Biochemist: A phenylalanine on a helix stands out at this site, on a carboxymuconolactone decarboxylase family protein from Nonomuraea cypriaca. The target's sequence is: MRIPSDIGERTMTEPARGSVDWFGLMAERQFADLWSRTVLSVRERRLLLLGLLVGLGMEEETDVQLDVALRAGELSESELREVVVFLTHYAGWARGARLHDQVEDLIERVEQTRSEVEDPLS

The starting design, a 76-residue minibinder, is: GRLAGRDPPRHIRKLARSQQYLVRALLLRRYPGYDVRRLDRLLARAIRRIAREARTVREVARRAFRVFRRLARRAR

Modelled complex:
Amino acid sequence: MRIPSDIGERTMTEPARGSVDWFGLMAERQFADLWSRTVLSVRERRLLLLGLLVGLGMEEETDVQLDVALRAGELSESELREVVVFLTHYAGWARGARLHDQVEDLIERVEQTRSEVEDPLS
Amino acid sequence: GRLAGRDPPRHIRKLARSQQYLVRALLLRRYPGYDVRRLDRLLARAIRRIAREARTVREVARRAFRVFRRLARRAR
Repeated sequence: MRIPSDIGERTMTEPARGSVDWFGLMAERQFADLWSRTVLSVRERRLLLLGLLVGLGMEEETDVQLDVALRAGELSESELREVVVFLTHYAGWARGARLHDQVEDLIERVEQTRSEVEDPLS
Repeated sequence: GRLAGRDPPRHIRKLARSQQYLVRALLLRRYPGYDVRRLDRLLARAIRRIAREARTVREVARRAFRVFRRLARRAR
């Protein structure tokens, strides 16, 4: 039901039902169309999306994007810290402080689970 | 890392790696009890196959989405 078939094209979480797998919709949007376009690189799109999500206060979605960026090697630890510095000035101190915590928690998790960094092309 | 005779274009490799970790992040957040080691093995195998076989970035994205859906169904 949450795929882009004839049943899911317009009725993923309509008010009449109230419950929807928005998680599946979010996943479908992130996999399919925009990330396959090449005029902007994957890294550039990640940075753009991080800025938008932090500015909108969408902490859970921000956490997902940070996790992907670091583990996939799109952004380094130092680059993520620079993102925190930069966005604190534009998204406000409270959102910057939260982003800082999210980034530092992520870095700690990745360091403690180094075996999860594997090259998919090896 | 480039491999002899199986060296897909750089943008294909980067997208496949991003998709691998996106699938991982989404599944572990939606299903916190998913066995992380098993998930990592299944993902690495599936994404490596996609990276070797896909000819376009669109194909990588589409196949990675199918991997996500398959693994999500098995988590339920």

How do they meet?

Structural biologist: That phenylalanine is the target's F31, covered by the binder's Q19, L22 and V23 from helix 1 and A64 from helix 3. Nearby, binder Y21 lies against target V68, R71 and A72. Every structure and binding effect here is a prediction, and none of these binders has been made or tested.

Biochemist: The first step changes the binder's R to Y at position 17, S to E at 18 and R to I at 48. What happens?

Structural biologist: Predicted affinity decreases sharply. In the starting design, our baseline, R17 hydrogen-bonds to the backbone of target A72 and S18 to target E74, while R48 has no steady contact. The variant cannot be placed reliably, but a glutamate at 18 would plausibly repel E74.

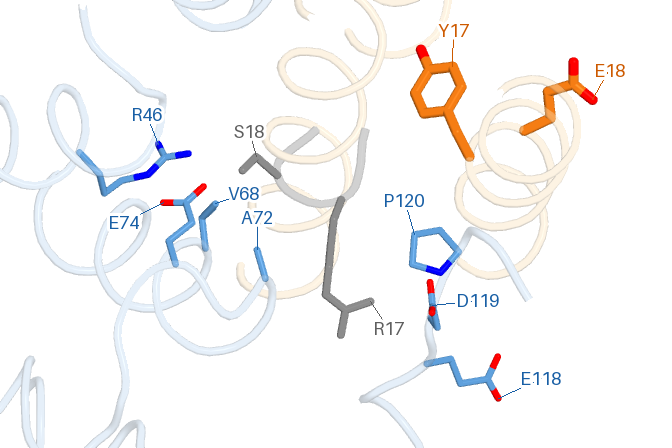
Binder S to E at 18 and R to Y at 17, overlaid on the baseline pose near target A72 and E74, with old side chains gray, new ones orange and target residues blue. Dashes in these pictures mark polar contacts in a single prediction; the description keeps to bonds found in a majority of the models.

Biochemist: What about L to K at position 3 with D to E at 40?

Structural biologist: That scores far below the baseline, and its placement is uncertain. Neither original residue, in a loop and helix 2 respectively, holds on to the target, so the contacts offer no explanation.

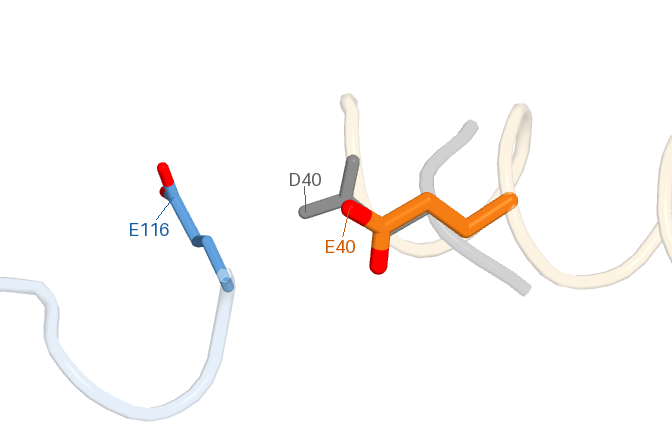
Binder D to E at 40, overlaid on the baseline pose, with target E116.

Biochemist: And A to K at position 25, plus I to M at 47?

Structural biologist: We expect a much weaker binder. A25 in helix 1 just grazes target V64 and D67, and I47 has no stable contact. Lysine may be too long for that spot, though no dependable pose emerges to show it.

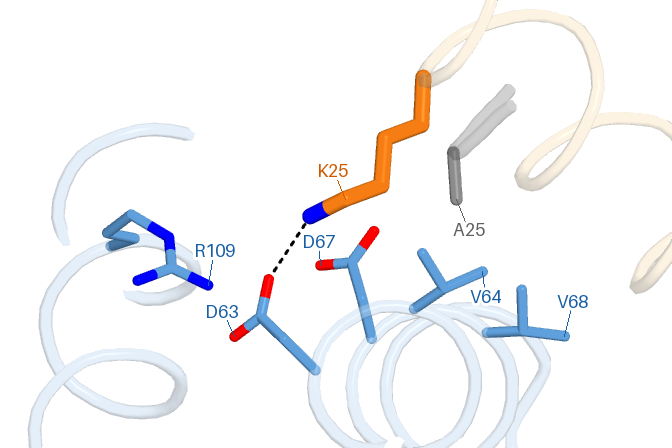
Binder A to K at 25, with target D63, V64, D67 and V68.

Biochemist: How does S to W at position 18 fare, alongside V to A at 57?

Structural biologist: Predicted affinity decreases, and the binding geometry is unresolved. Tryptophan removes the small hydroxyl that bonds to target E74, while alanine trims a helix 3 side chain resting on target S36. Either could matter.

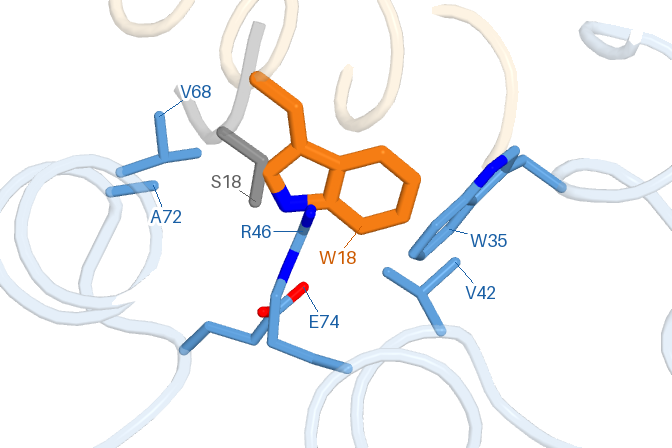
Binder S to W at 18, with target W35, R46 and E74.

Biochemist: Suppose we take R to Q at position 17 and Y to L at 21.

Structural biologist: The pair scores well below the baseline. Glutamine may not reach the backbone of target A72 as arginine does, and leucine lacks the broad ring lying across target V68, R71 and A72. Without a trustworthy pose, both remain guesses.

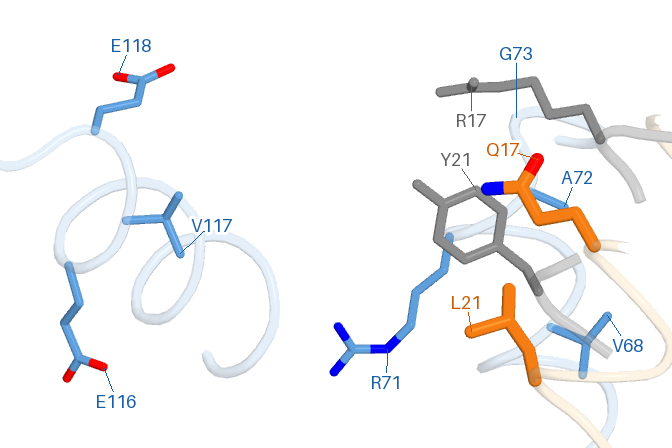
Binder Y to L at 21 and R to Q at 17, with target V68, R71 and A72.

Biochemist: What comes of P to M at position 8, R to M at 30 and V to N at 36?

Structural biologist: A large decrease in predicted affinity, with no settled pose. Only R30 has a steady contact beforehand, against target F23. The other mutations might disturb the binder's own fold, but the cause is unclear.

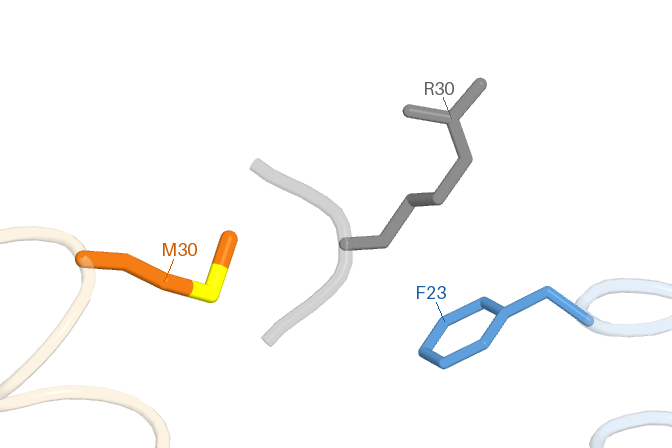
Binder R to M at 30, overlaid on the baseline pose, with target F23.

Biochemist: How about Y to F at position 21, L to F at 26 and F to I at 68?

Structural biologist: This is expected to be a far weaker binder, and it cannot be positioned with confidence. Position 21 keeps its ring but loses the hydroxyl, and 26 gains bulk where leucine fits against target F23 and A27. Binder F68 has no lasting target contact, though it might support the fold.

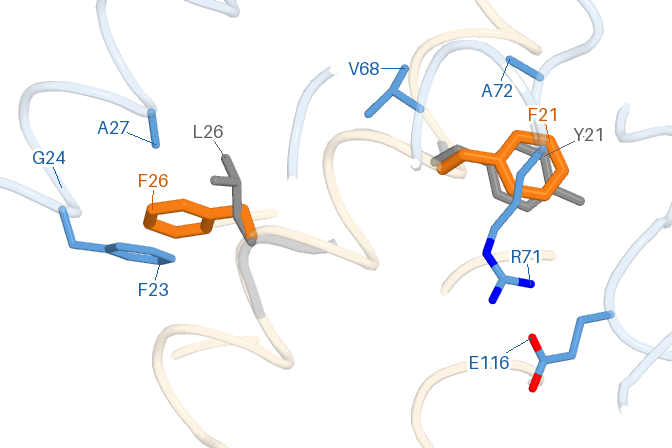
Binder Y to F at 21 and L to F at 26, overlaid on the baseline pose, with target F23, A27, V68 and R71.

Biochemist: Then A to P at position 4 and R to L at 48?

Structural biologist: Predicted affinity increases, and this becomes the baseline. Neither position engages the target steadily, before or after, yet the pose shifts. Proline may stiffen its loop and leucine may stabilize helix 2, but the contacts do not account for the gain.

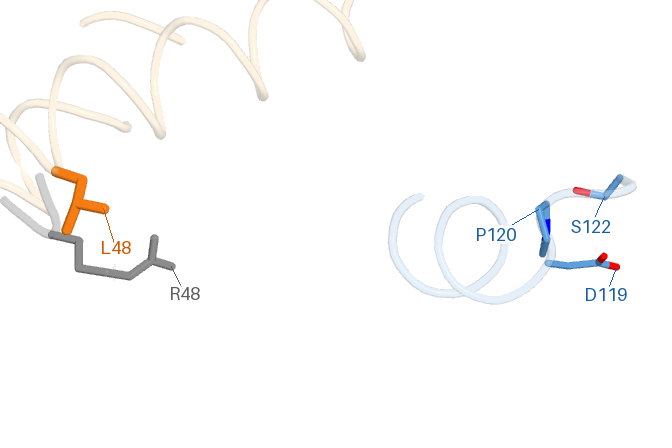
Binder R to L at 48, with target D119, P120 and S122.

Biochemist: On that background, what do H to P at position 11, Q to M at 19 and R to L at 62 do?

Structural biologist: They score far above the baseline, and all are carried forward. Q19 by now only brushes target F31, whereas M19 packs against it, as suits a flexible, nonpolar side chain. Position 62 trades contact with target E28 for A32, and 11 stays off the interface.

The pose moves too: binder L15 meets target W35, F65 meets target F31, and R69 forms a salt bridge with target E28. Better hydrophobic coverage is a plausible reason, though no single mutation can be credited.

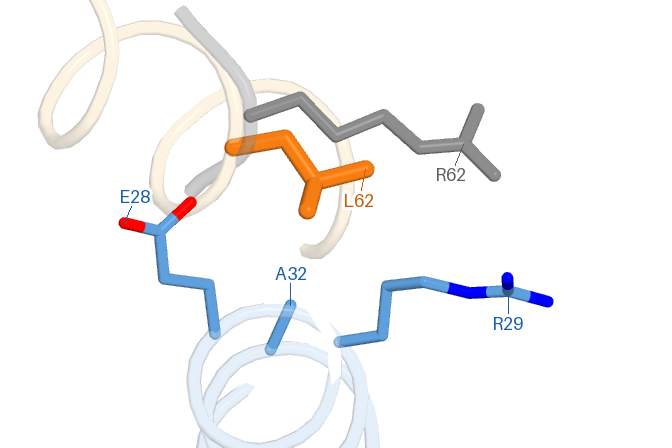
Binder R to L at 62, with target E28, R29 and A32.

Biochemist: Now L to Y at position 15, R to K at 29 and F to L at 65?

Structural biologist: Predicted affinity decreases steeply. Binder R29 has a salt bridge to target E60; the shorter lysine loses it while still touching target V64. L65 keeps target E28 and F31 but gives up V20, and binder A61 leaves F31. Y15 adds target V42 to W35, apparently without making up for those losses.

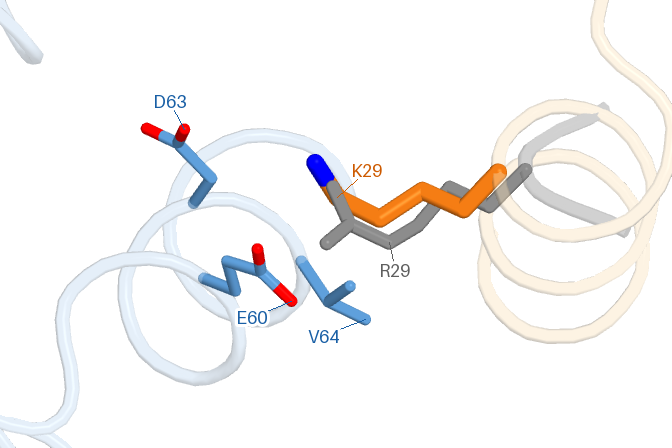
Binder R to K at 29, with target E60, D63 and V64.

Biochemist: What if R goes to Y at position 58, and L back to R at 62?

Structural biologist: That scores below the baseline. Y58 lies along target A32, D33 and S36, but forfeits arginine's salt bridge to D33. R62 gains one with target E28, yet brings its positive charge near the target's R29. That repulsion may contribute, although the pose also shifts.

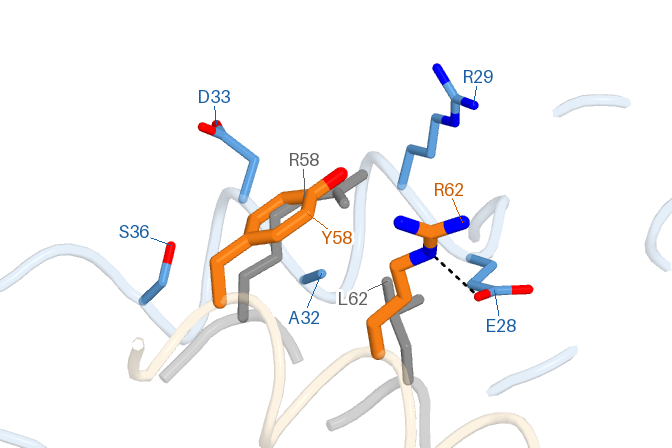
Binder R to Y at 58 and L to R at 62, with target E28, R29, A32 and D33.

Biochemist: And Y to H at position 21, V to I at 57 and R to E at 69?

Structural biologist: A much weaker binder is expected. H21 and I57 keep their predecessors' partners, but E69 loses the salt bridge to target E28, which now shares its charge. In the altered pose, binder A61 and F65 come off target F31, and R58 stops packing on target A32, suggesting that helix 3 loosens.

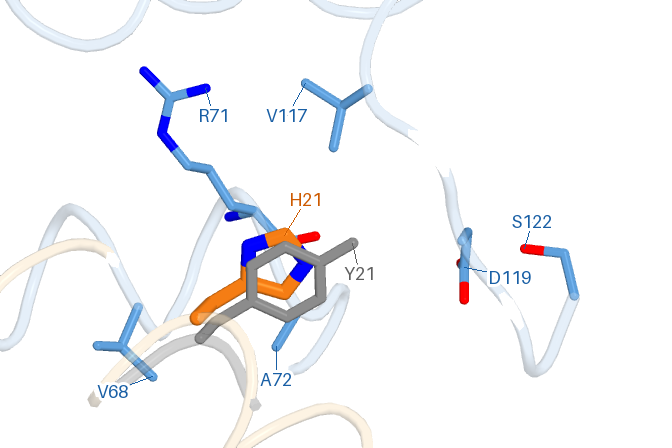
Binder Y to H at 21, with target V68, R71 and A72.

Biochemist: Where do R to H at position 29, R to Q at 30 and R to L at 37 leave us?

Structural biologist: Far below the baseline in score. H29 touches target E60 and V64, but histidine is shorter and mostly neutral, and the salt bridge disappears as the pose changes. Positions 30 and 37 have no steady contacts either way, so the lost bridge is the most visible suspect.

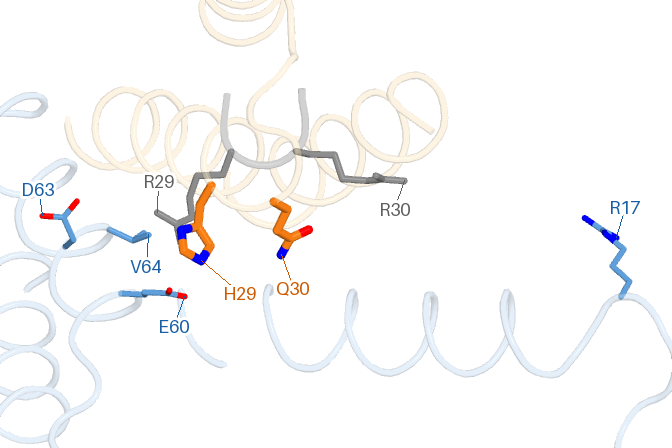
Binder R to H at 29 and R to Q at 30, with target R17, E60, D63 and V64.

Biochemist: What about L to D at position 15 and V to D at 57?

Structural biologist: Predicted affinity decreases greatly. D15 abandons target W35 and only skims V42; a short, charged side chain is a poor partner for an indole ring. D57 still touches target S36, but adds negative charge to a surface that includes D33, which may also cost something.

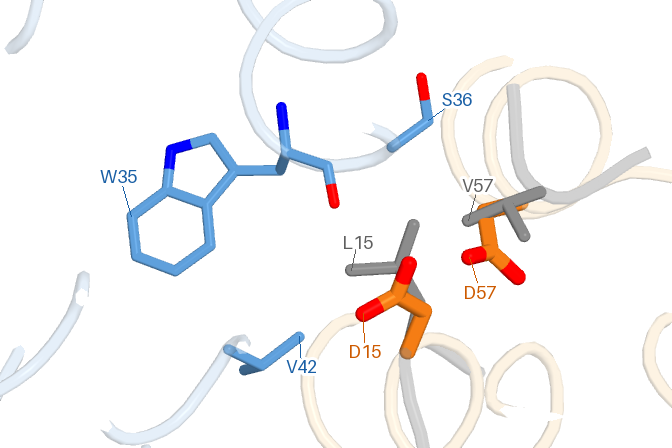
Binder L to D at 15 and V to D at 57, with target W35, S36 and V42.

Biochemist: And L to Q at position 26 with R to N at 29?

Structural biologist: These score far below the baseline. The pose shifts, and position 26 exchanges target V20 for F23. N29 hardly reaches target E60, losing both the salt bridge and the packing on target V64. Binder R17 gains hydrogen bonds to the target backbone, seemingly too little to compensate.

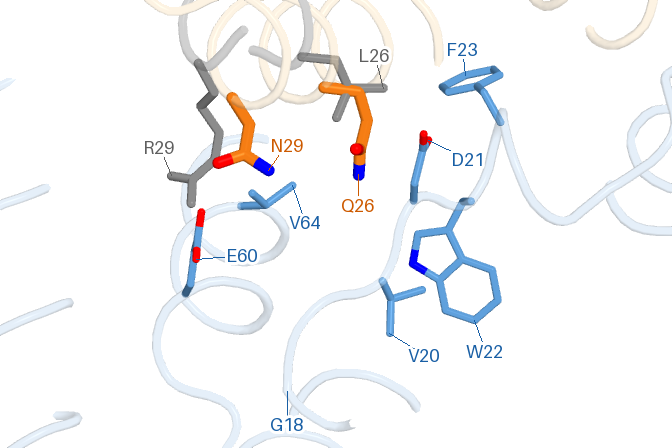
Binder L to Q at 26 and R to N at 29, with target V20, F23, E60 and V64.

Biochemist: How do L to F at position 22 and R to A at 58 compare?

Structural biologist: Predicted affinity is essentially unchanged, so the baseline stays. F22 keeps target F31 and V68 and adds V64. A58 retains target A32, shedding both the salt bridge to D33 and the repulsion from target R29. Gains and losses may cancel, so that bridge looks dispensable in this combination.

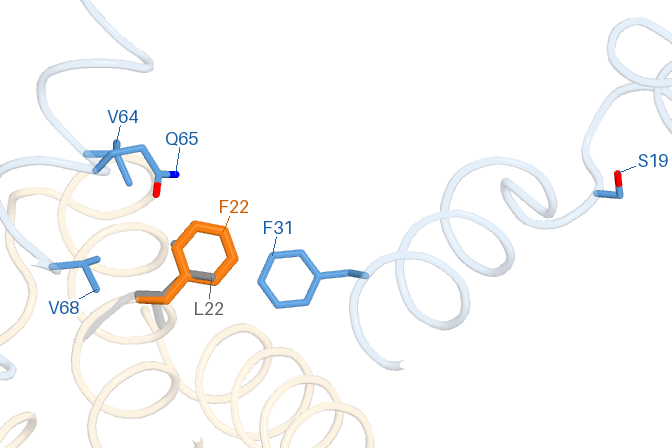
Binder L to F at 22, with target F31, V64 and V68.

Biochemist: Which design comes out best overall?

Structural biologist: The one carrying P4, P11, M19, L48 and L62. It scores far above the start, with a confidently predicted interface: GRLPGRDPPRPIRKLARSMQYLVRALLLRRYPGYDVRRLDRLLARAILRIAREARTVREVALRAFRVFRRLARRAR

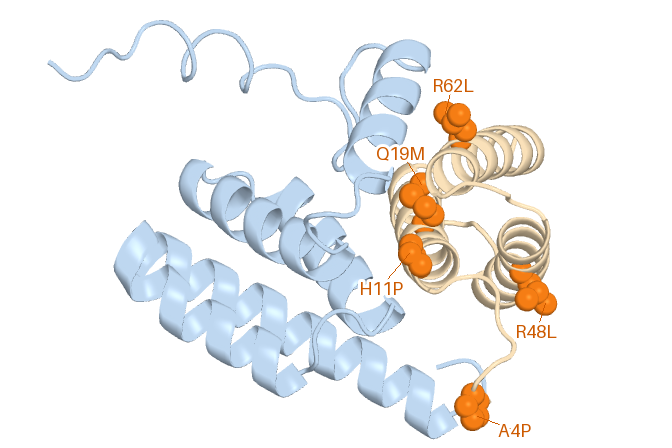
The final complex, target pale blue and binder pale orange, with side chains that differ from the start as orange spheres.

Biochemist: So what does this target want from a binder?

Structural biologist: The predictions favor a nonpolar center: binder M19, L22, A61 and F65 around target F31, with L15 on W35 and L62 on A32. Position 22 appears to accept phenylalanine too. Binder Y21 covers target V68, R71 and A72, while L26 and V57 rest on target V20 and S36.

At the edges, they favor a small hydrogen-bonding residue at 18 for target E74, and arginines at 29 and 69 for target E60 and E28. Every replacement at 29 loses that bridge and comes with a large drop in predicted affinity.

They argue against acidic residues at 15, 18, 57 and 69, against replacing Y21, and perhaps against arginine at 62, near target R29. Since every step combines mutations, each of these preferences is an inference.